User: The target is a bacterial FeS cluster biogenesis domain-containing protein.

Target sequence: MVQLTAYAIAEAKRLLAKQGKASLGIRVGVQGGGCSGLSYKLGFDEGRKGDHVQEIDGVRVFVDPKSELYLGDTILDFSEDLQGRGFKFLNPNAKKTCGCGESFSV

Starting nanobody: EVQLVESGGRLVRTGGSLRLSCAASGSPISLYNVGWFRQAPGKEREVVALIFASGGSPWHADFVKGRFTISRDNAKNTVYLQMNSLKPEDTAVYYCAAVDVRTLREYWGQGTQVTVSS

Folding the sequences together gives this model.
């Protein structure tokens, strides 16, 4: 299951409060697949039929079922001042990539 | 790298039962998140059930509401979908997919046809 750090929850709450629509939560997903083809996506959305829905400290998190296969170990974090400001996806196993090298990246 | 072969799809009557198998080779299936998907003609592919490498509770789509059960047999390196109380709406090609949680690579079988007659 996708996990959110306290920092990610706090920032999500701040951003959701600005949206003004109580039905909104955070959509977390992936696009593509295979080696070097994976992209994480993050946005505001409403629940959709078939979603896996979590509520984490008052933040609703929607994951489409296909994305759930990819997000098992993934952590959504939020940080400032290290490599810029923003949400970050952390996969602790990404350094053991499919023969391309060490990092899950571009 | 894992290879997946689905089997067990056939014609069954409404109300019948069927068990699909997703046999894995080349790697232990227990190291993957595994899902059953289905696609009926003219419809979008949809997830039916998921079983996780972590060993947590499986997930099942609402539209199968306790009629289908995903399970894993590590000794046979196989994931199953037990399908009970089948309806004509369950007619589709059923695919299994495995995702390596370390690399996020996905592997698909070629599918097995399930047809439920009225």
């Amino acid at each position: 299951m996708v996990q959110l750090t306290a920092y990610a929850i706090a920032e999500a709450k701040r951003l959701l409060a600005k949206q003004g629509k109580a039905s909104l939560g955070i959509r977390v997903g992936v696009q593509g697949g295979g080696c070097s083809g994976l992209s994480y996506k993050l946005g505001f959305d409403e629940g959709r039929k078939g979603d896996h829905v979590q509520e984490i400290d008052g933040v609703r998190v929607f994951v489409d079922p296909k994305s759930e296969l990819y997000l098992g170990d993934t952590i959504l974090d939020f940080s400032e001042d290290l490599q810029g400001r923003g949400f970050k996806f952390l996969n602790p196993n990404a350094k053991k990539t499919c023969g391309c090298g060490e990092s899950f990246s571009v | 790298e894992v290879q997946l072969v689905e089997s067990g799809g056939r014609l069954v009557r409404t109300g019948g039962s069927l068990r699909l198998s997703c046999a894995a080779s080349g790697s232990p299936i227990s190291l993957y998140n595994v899902g059953w998907f289905r696609q009926a003609p003219g419809k979008e592919r949809e997830v039916v059930a998921l079983i996780f490498a972590s060993g947590g509770s499986p997930w099942h789509a609402d539209f199968v509401k306790g009629r289908f059960t995903i399970s894993r047999d590590n000794a046979k390196n196989t994931v199953y979908l037990q399908m009970n109380s089948l309806k004509p709406e369950d007619t589709a090609v059923y695919y299994c997919a495995a995702v390596d949680v370390r690399t996020l690579r996905e592997y698909w079988g070629q599918g097995t046809q399930v047809t439920v007659s009225s």

All structures and binding changes here are computed predictions, not lab measurements.

Numbering each chain sequentially, what does R105A in the binder's CDR3 do?

Expert: Predicted binding is essentially unchanged, so the starting design stays as the baseline. With either arginine or alanine, the binder has no reliable placement on the target, leaving no contacts to interpret.

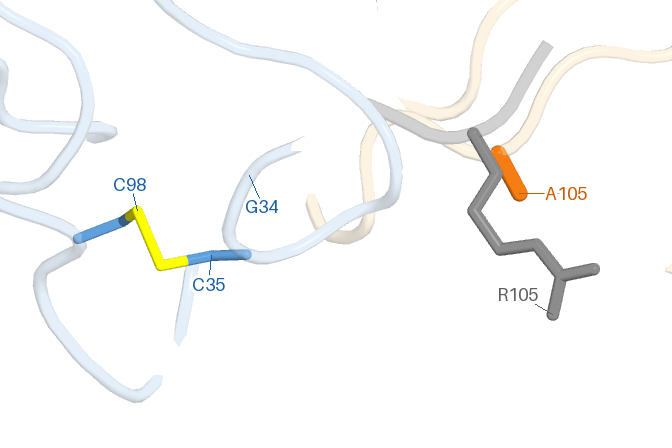
R105A beside target Gly34, Cys35 and Cys98, with the old side chain gray, the new one orange and target residues blue. Here and below, any dashes link polar atoms that lie close in one sampled model; the text counts only contacts that most of the models share.

User: What about R102N+E106V, also in CDR3?

Expert: That is a predicted loss. The swaps remove two charges, but neither design docks convincingly, so contacts cannot explain it.

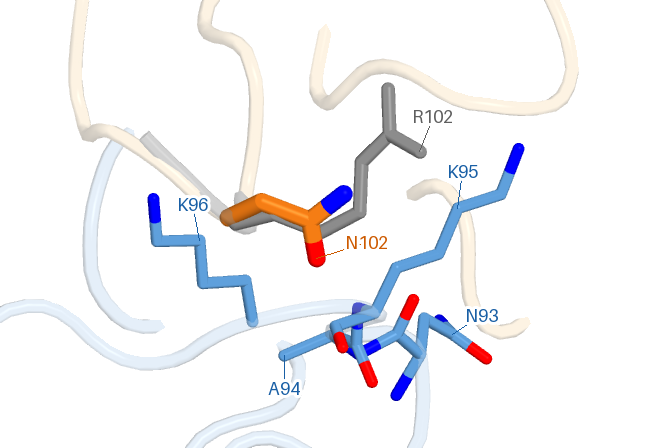
R102N near target Asn93, Ala94 and Lys95, with the old binder overlaid on the new pose.

User: And E106D?

Expert: A large predicted gain makes this mutant the baseline. The binder now settles into a credible pose, with its Asp106 hydrogen bonding to and resting against Tyr70 on a target helix. The charge is unchanged, so the shorter side chain probably positions the carboxylate better.

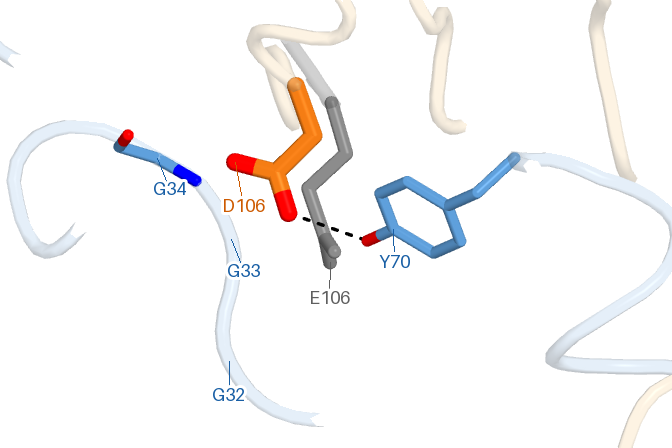
E106D with target Gly33, Gly34 and Tyr70.

User: How does G56S+W59K in CDR2 fare?

Expert: It brings a predicted gain, and both swaps join the baseline. Gly56 has no stable partner, whereas Ser56 grazes target Asp73. Trp59 lies against target Pro65, while the more flexible Lys59 meets target His52 instead. Either swap could be responsible.

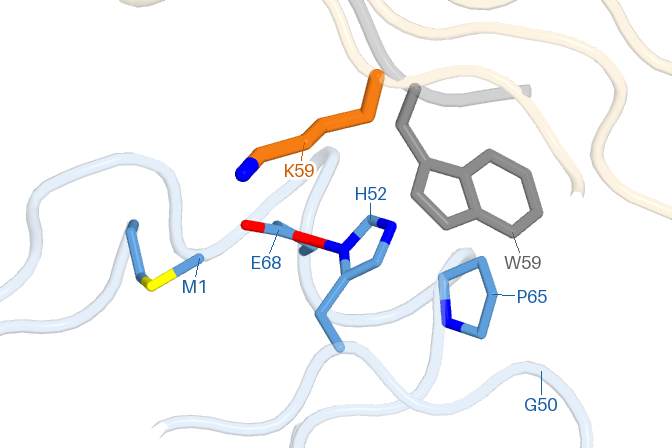
W59K among target His52, Pro65 and Glu68.

User: Back in CDR3, what about R105A+D106E?

Expert: The pair gives a predicted loss. Ala105 gives up arginine's faint contact with target Cys35. Glu106 keeps the hydrogen bond to target Tyr70 but loses aspartate's packing, suggesting that the longer acid fits less well.

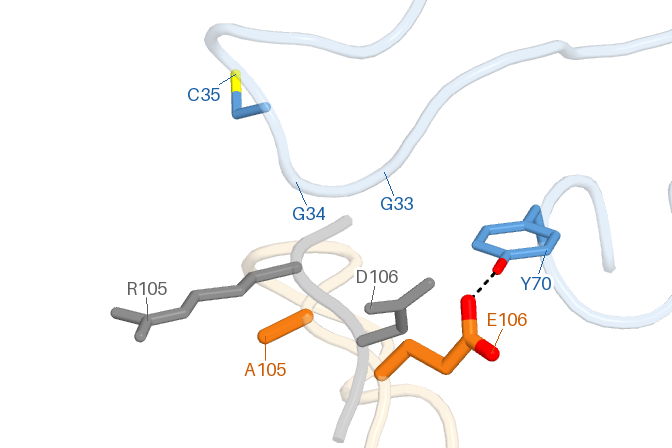
R105A+D106E near target Cys35 and Tyr70.

User: What happens with L50N+S54D in CDR2?

Expert: A large loss is predicted. Leu50 nestles against target Glu68 and Leu69; Asn50 keeps only the latter, adding a hydrogen bond to the target's Pro65 backbone. Ser54's hydrogen bond to target Asp73 gives way to two neighboring negative charges, which probably repel. Elsewhere, packing against target Gly72, His52 and Asn93 disappears.

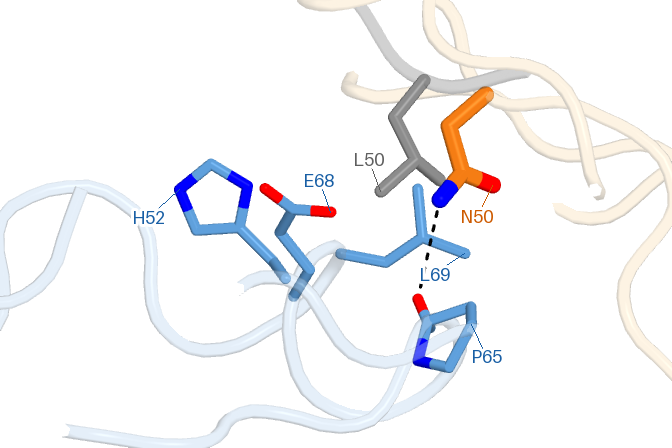
L50N beside target Pro65, Glu68 and Leu69.

User: And N33E+L50I, spanning CDR1 and CDR2?

Expert: This mutant shows a large predicted loss and no longer docks reliably. In the baseline, Asn33 hydrogen bonds to the backbone of target Leu69, and both Asn33 and Leu50 press against that leucine. A charge beside this hydrophobic patch may be costly, though isoleucine's different branching could also matter.

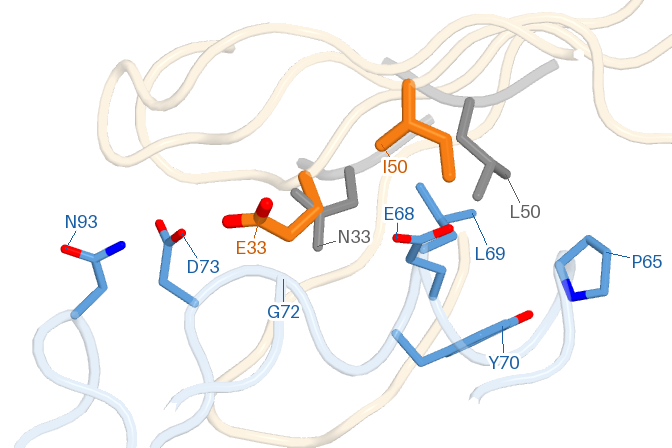
N33E+L50I around target Glu68, Leu69 and Tyr70.

User: What does V99Y do in CDR3?

Expert: It causes a large predicted loss. Val99 sits against Leu69 and Tyr70 of the target helix, whereas the tyrosine mutant has no dependable pose. The ring is probably too big for that space.

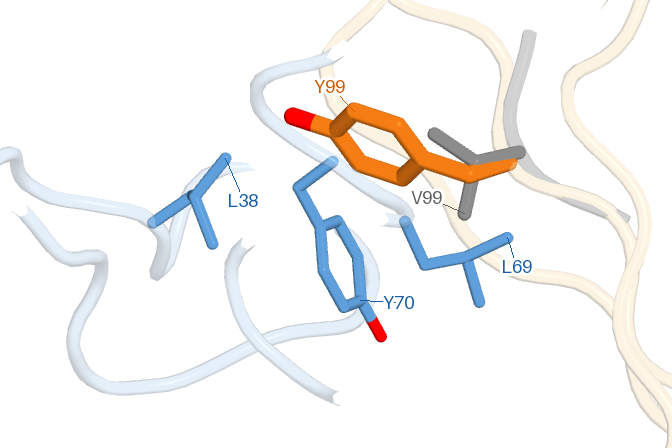
V99Y overlaid on the earlier pose, near target Leu38, Leu69 and Tyr70.

User: How about S56Y in CDR2?

Expert: Predicted binding holds about level, and the baseline keeps Ser56. Tyrosine trades a light touch on target Asp73 for packing against target Met1, while binder Phe52 and Lys59 lose target Gly72 and His52, respectively. These changes may cancel out.

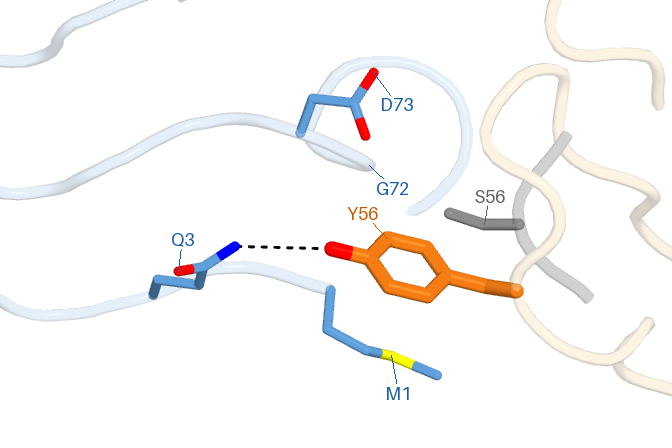
S56Y with target Met1, Gly72 and Asp73.

User: What about D106E alone?

Expert: By itself it is a predicted loss. Both acids hydrogen bond to target Tyr70 and lie against it here, so the contacts do not explain the difference. Still, the preference for aspartate holds without any swap at binder position 105.

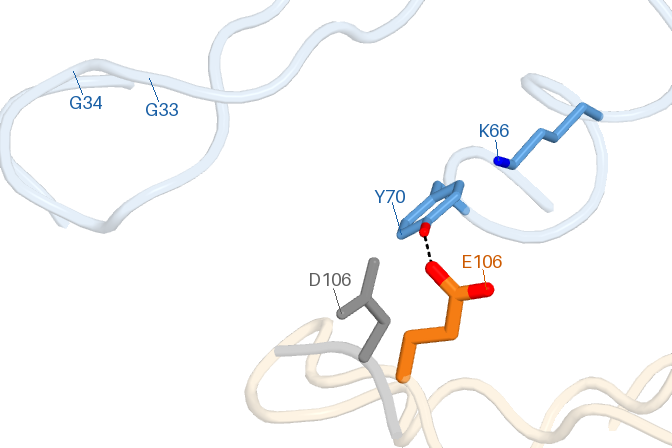
D106E beside target Lys66 and Tyr70.

User: And K59Y+V99M, across CDR2 and CDR3?

Expert: The prediction is a large loss. Lys59's contact with target His52 and Val99's with target Leu69 and Tyr70 give way to an uncertain pose. Methionine may crowd the helix, as suspected for Tyr99, but the two swaps cannot be separated.

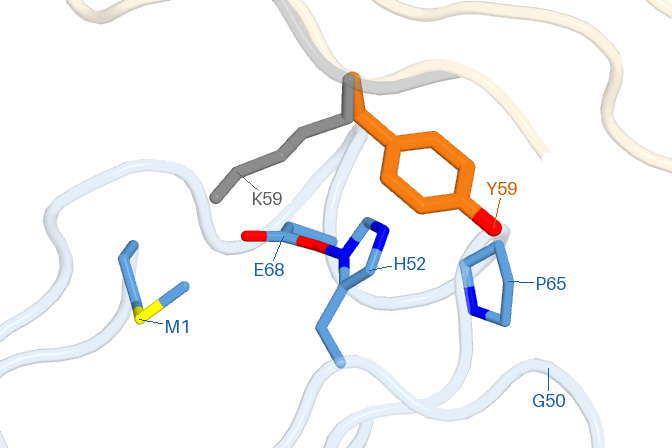
K59Y overlaid on the earlier pose, near target His52 and Pro65.

User: What comes of D100H+R102K in CDR3?

Expert: This is a predicted gain, and the baseline takes both swaps. Neither Asp100 nor His100 holds a lasting target contact. Arg102 leans on target Thr97, whereas Lys102 leans on Ala94 in a target loop. That shift could help, as could removing the negative charge at position 100; neither is isolated.

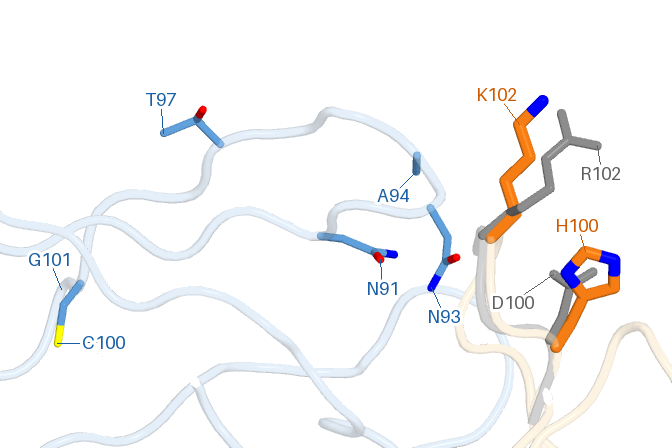
D100H+R102K near target Asn93, Ala94 and Thr97.

User: How does G35R+D106F, in CDR1 and CDR3, turn out?

Expert: It suffers a large predicted loss, with no trustworthy placement. Gly35 just brushes target Leu69, where arginine may not fit, and phenylalanine cannot make Asp106's hydrogen bond to target Tyr70. Either could unsettle the interface.

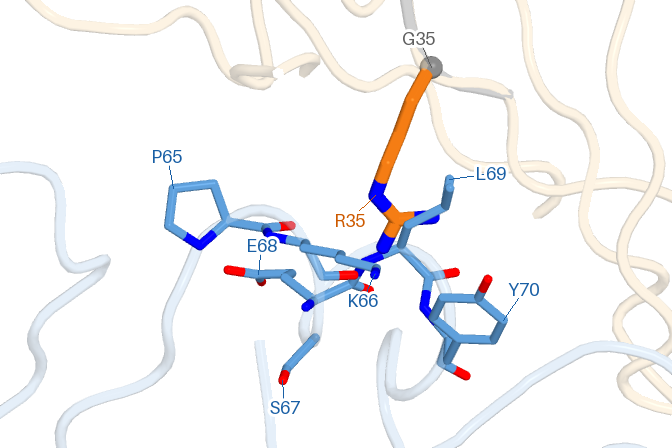
G35R overlaid on the earlier pose, beside target Pro65, Leu69 and Tyr70.

User: What about F52N+K102Y, in CDR2 and CDR3?

Expert: Together they produce a large predicted loss. Phe52 covers target Glu68 and Gly72, while Asn52 instead hydrogen bonds to target Asp73. Binder residue 102 moves from target Ala94 to Asn93. The new bond may not repay the lost aromatic packing, although Tyr102 could contribute too.

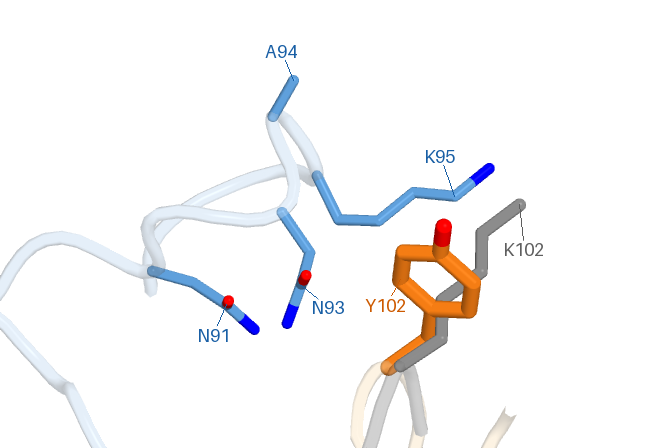
K102Y near target Asn93 and Ala94.

User: And L50F+S54Y in CDR2?

Expert: A large predicted loss follows, and the pose becomes uncertain. In this baseline, Leu50 fits against target Glu68 and Leu69, and Ser54 only skims target Asp73. One or both rings probably need more room than is available.

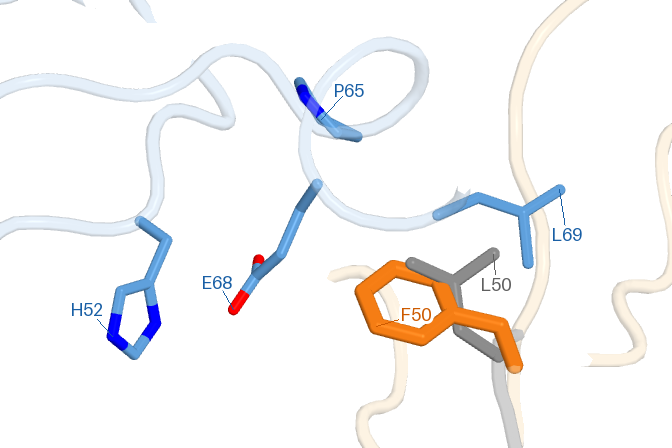
L50F among target Pro65, Glu68 and Leu69.

User: What does F52Y+V101T, in CDR2 and CDR3, do?

Expert: The predicted loss is large, and the contacts explain little of it. Tyr52 retains the packing against target Glu68 and Gly72 and adds a hydrogen bond to Glu68. Thr101 keeps valine's backbone hydrogen bond to target Asn91 and its contact with target Asn93. Binder Asn33 does lose its packing against target Leu69, and burying new hydroxyls may carry a cost.

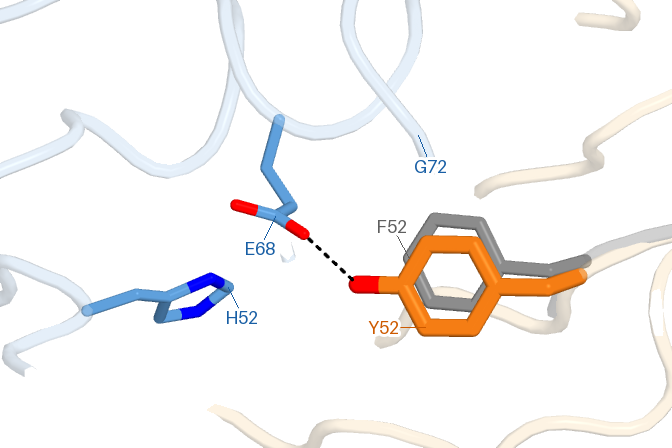
F52Y with target His52, Glu68 and Gly72.

User: How about V101S by itself?

Expert: That single swap gives a large predicted loss. The backbone bond to target Asn91 survives, but valine's packing against target Asn93 is gone. This position seems to favor a nonpolar side chain, which would also fit the threonine mutant.

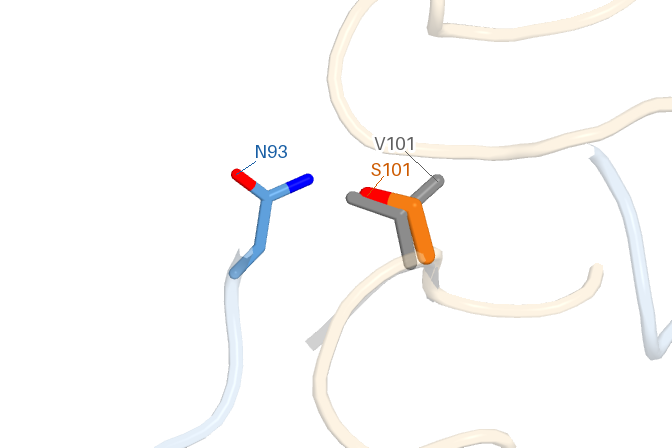
V101S beside target Asn93.

User: And N33S in CDR1?

Expert: It comes out as a predicted loss. Serine hardly reaches target Leu69, losing asparagine's packing and its hydrogen bond to that backbone, probably because it is too short. A hydrogen bond that Ser56 makes to target Asp73 in this baseline also disappears.

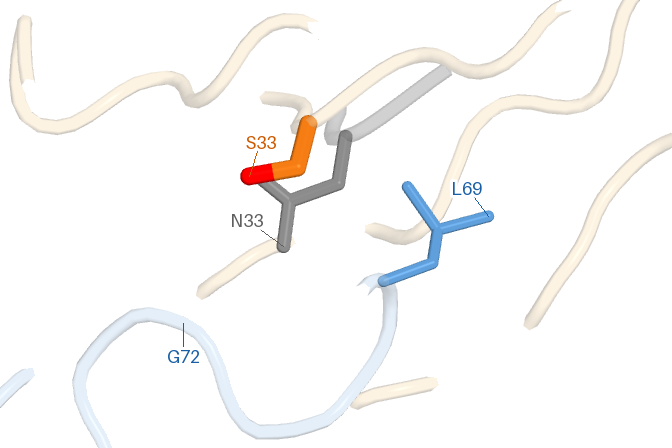
N33S near target Leu69 and Gly72.

User: What happens with G35L in CDR1?

Expert: Leucine brings a large predicted loss. Gly35 lies just within reach of target Leu69, and the mutant finds no convincing pose. As with arginine, a bulky side chain here probably takes space that the target's leucine needs.

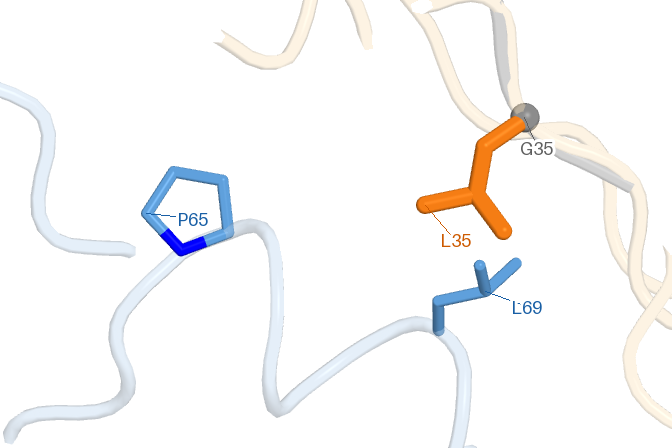
G35L overlaid on the earlier pose, beside target Pro65 and Leu69.

User: Which design is best overall?

Expert: The baseline carrying G56S+W59K+D100H+R102K+E106D, which has a confidently modelled interface and a large predicted gain over the start.

Its sequence is: EVQLVESGGRLVRTGGSLRLSCAASGSPISLYNVGWFRQAPGKEREVVALIFASGSSPKHADFVKGRFTISRDNAKNTVYLQMNSLKPEDTAVYYCAAVHVKTLRDYWGQGTQVTVSS

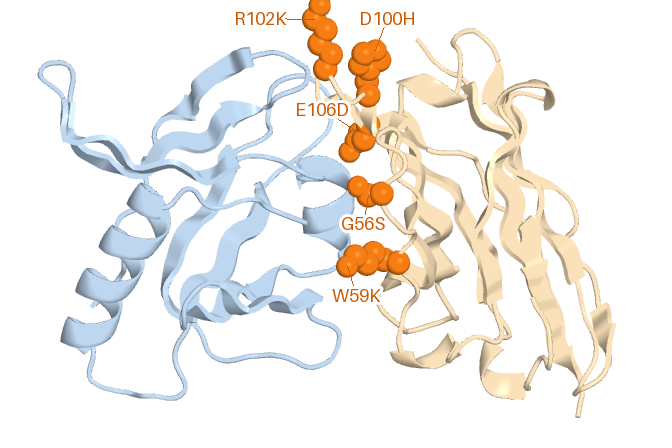
The whole final complex, with the target pale blue, the binder pale orange and side chains that differ from the start as orange spheres.

User: What does this target want from a binder?

Expert: The predictions favor a close fit around the target helix bearing Leu69 and Tyr70. Binder Phe37, Leu50 and Val99 surround Leu69 with hydrophobic side chains, Asn33 bonds to its backbone, and Gly35 appears to leave it room. Framework Val47 meets target Pro65 and Lys66. For target Tyr70, the preferred partner is the short acid Asp106.

Beside the helix, they favor nonpolar Phe52 against target Glu68 and Gly72, and Val101 against target Asn93, while Leu104 covers target Leu38. Binder Ser56, Lys59, His100 and Lys102 are supported only as paired swaps.

They argue against bulk at binder positions 35 and 99, serine at 33 or 101, and glutamate at 106. Less certainly, since the evidence comes from double mutants, they disfavor replacing Leu50, adding polarity at position 52, or placing an acid next to target Asp73.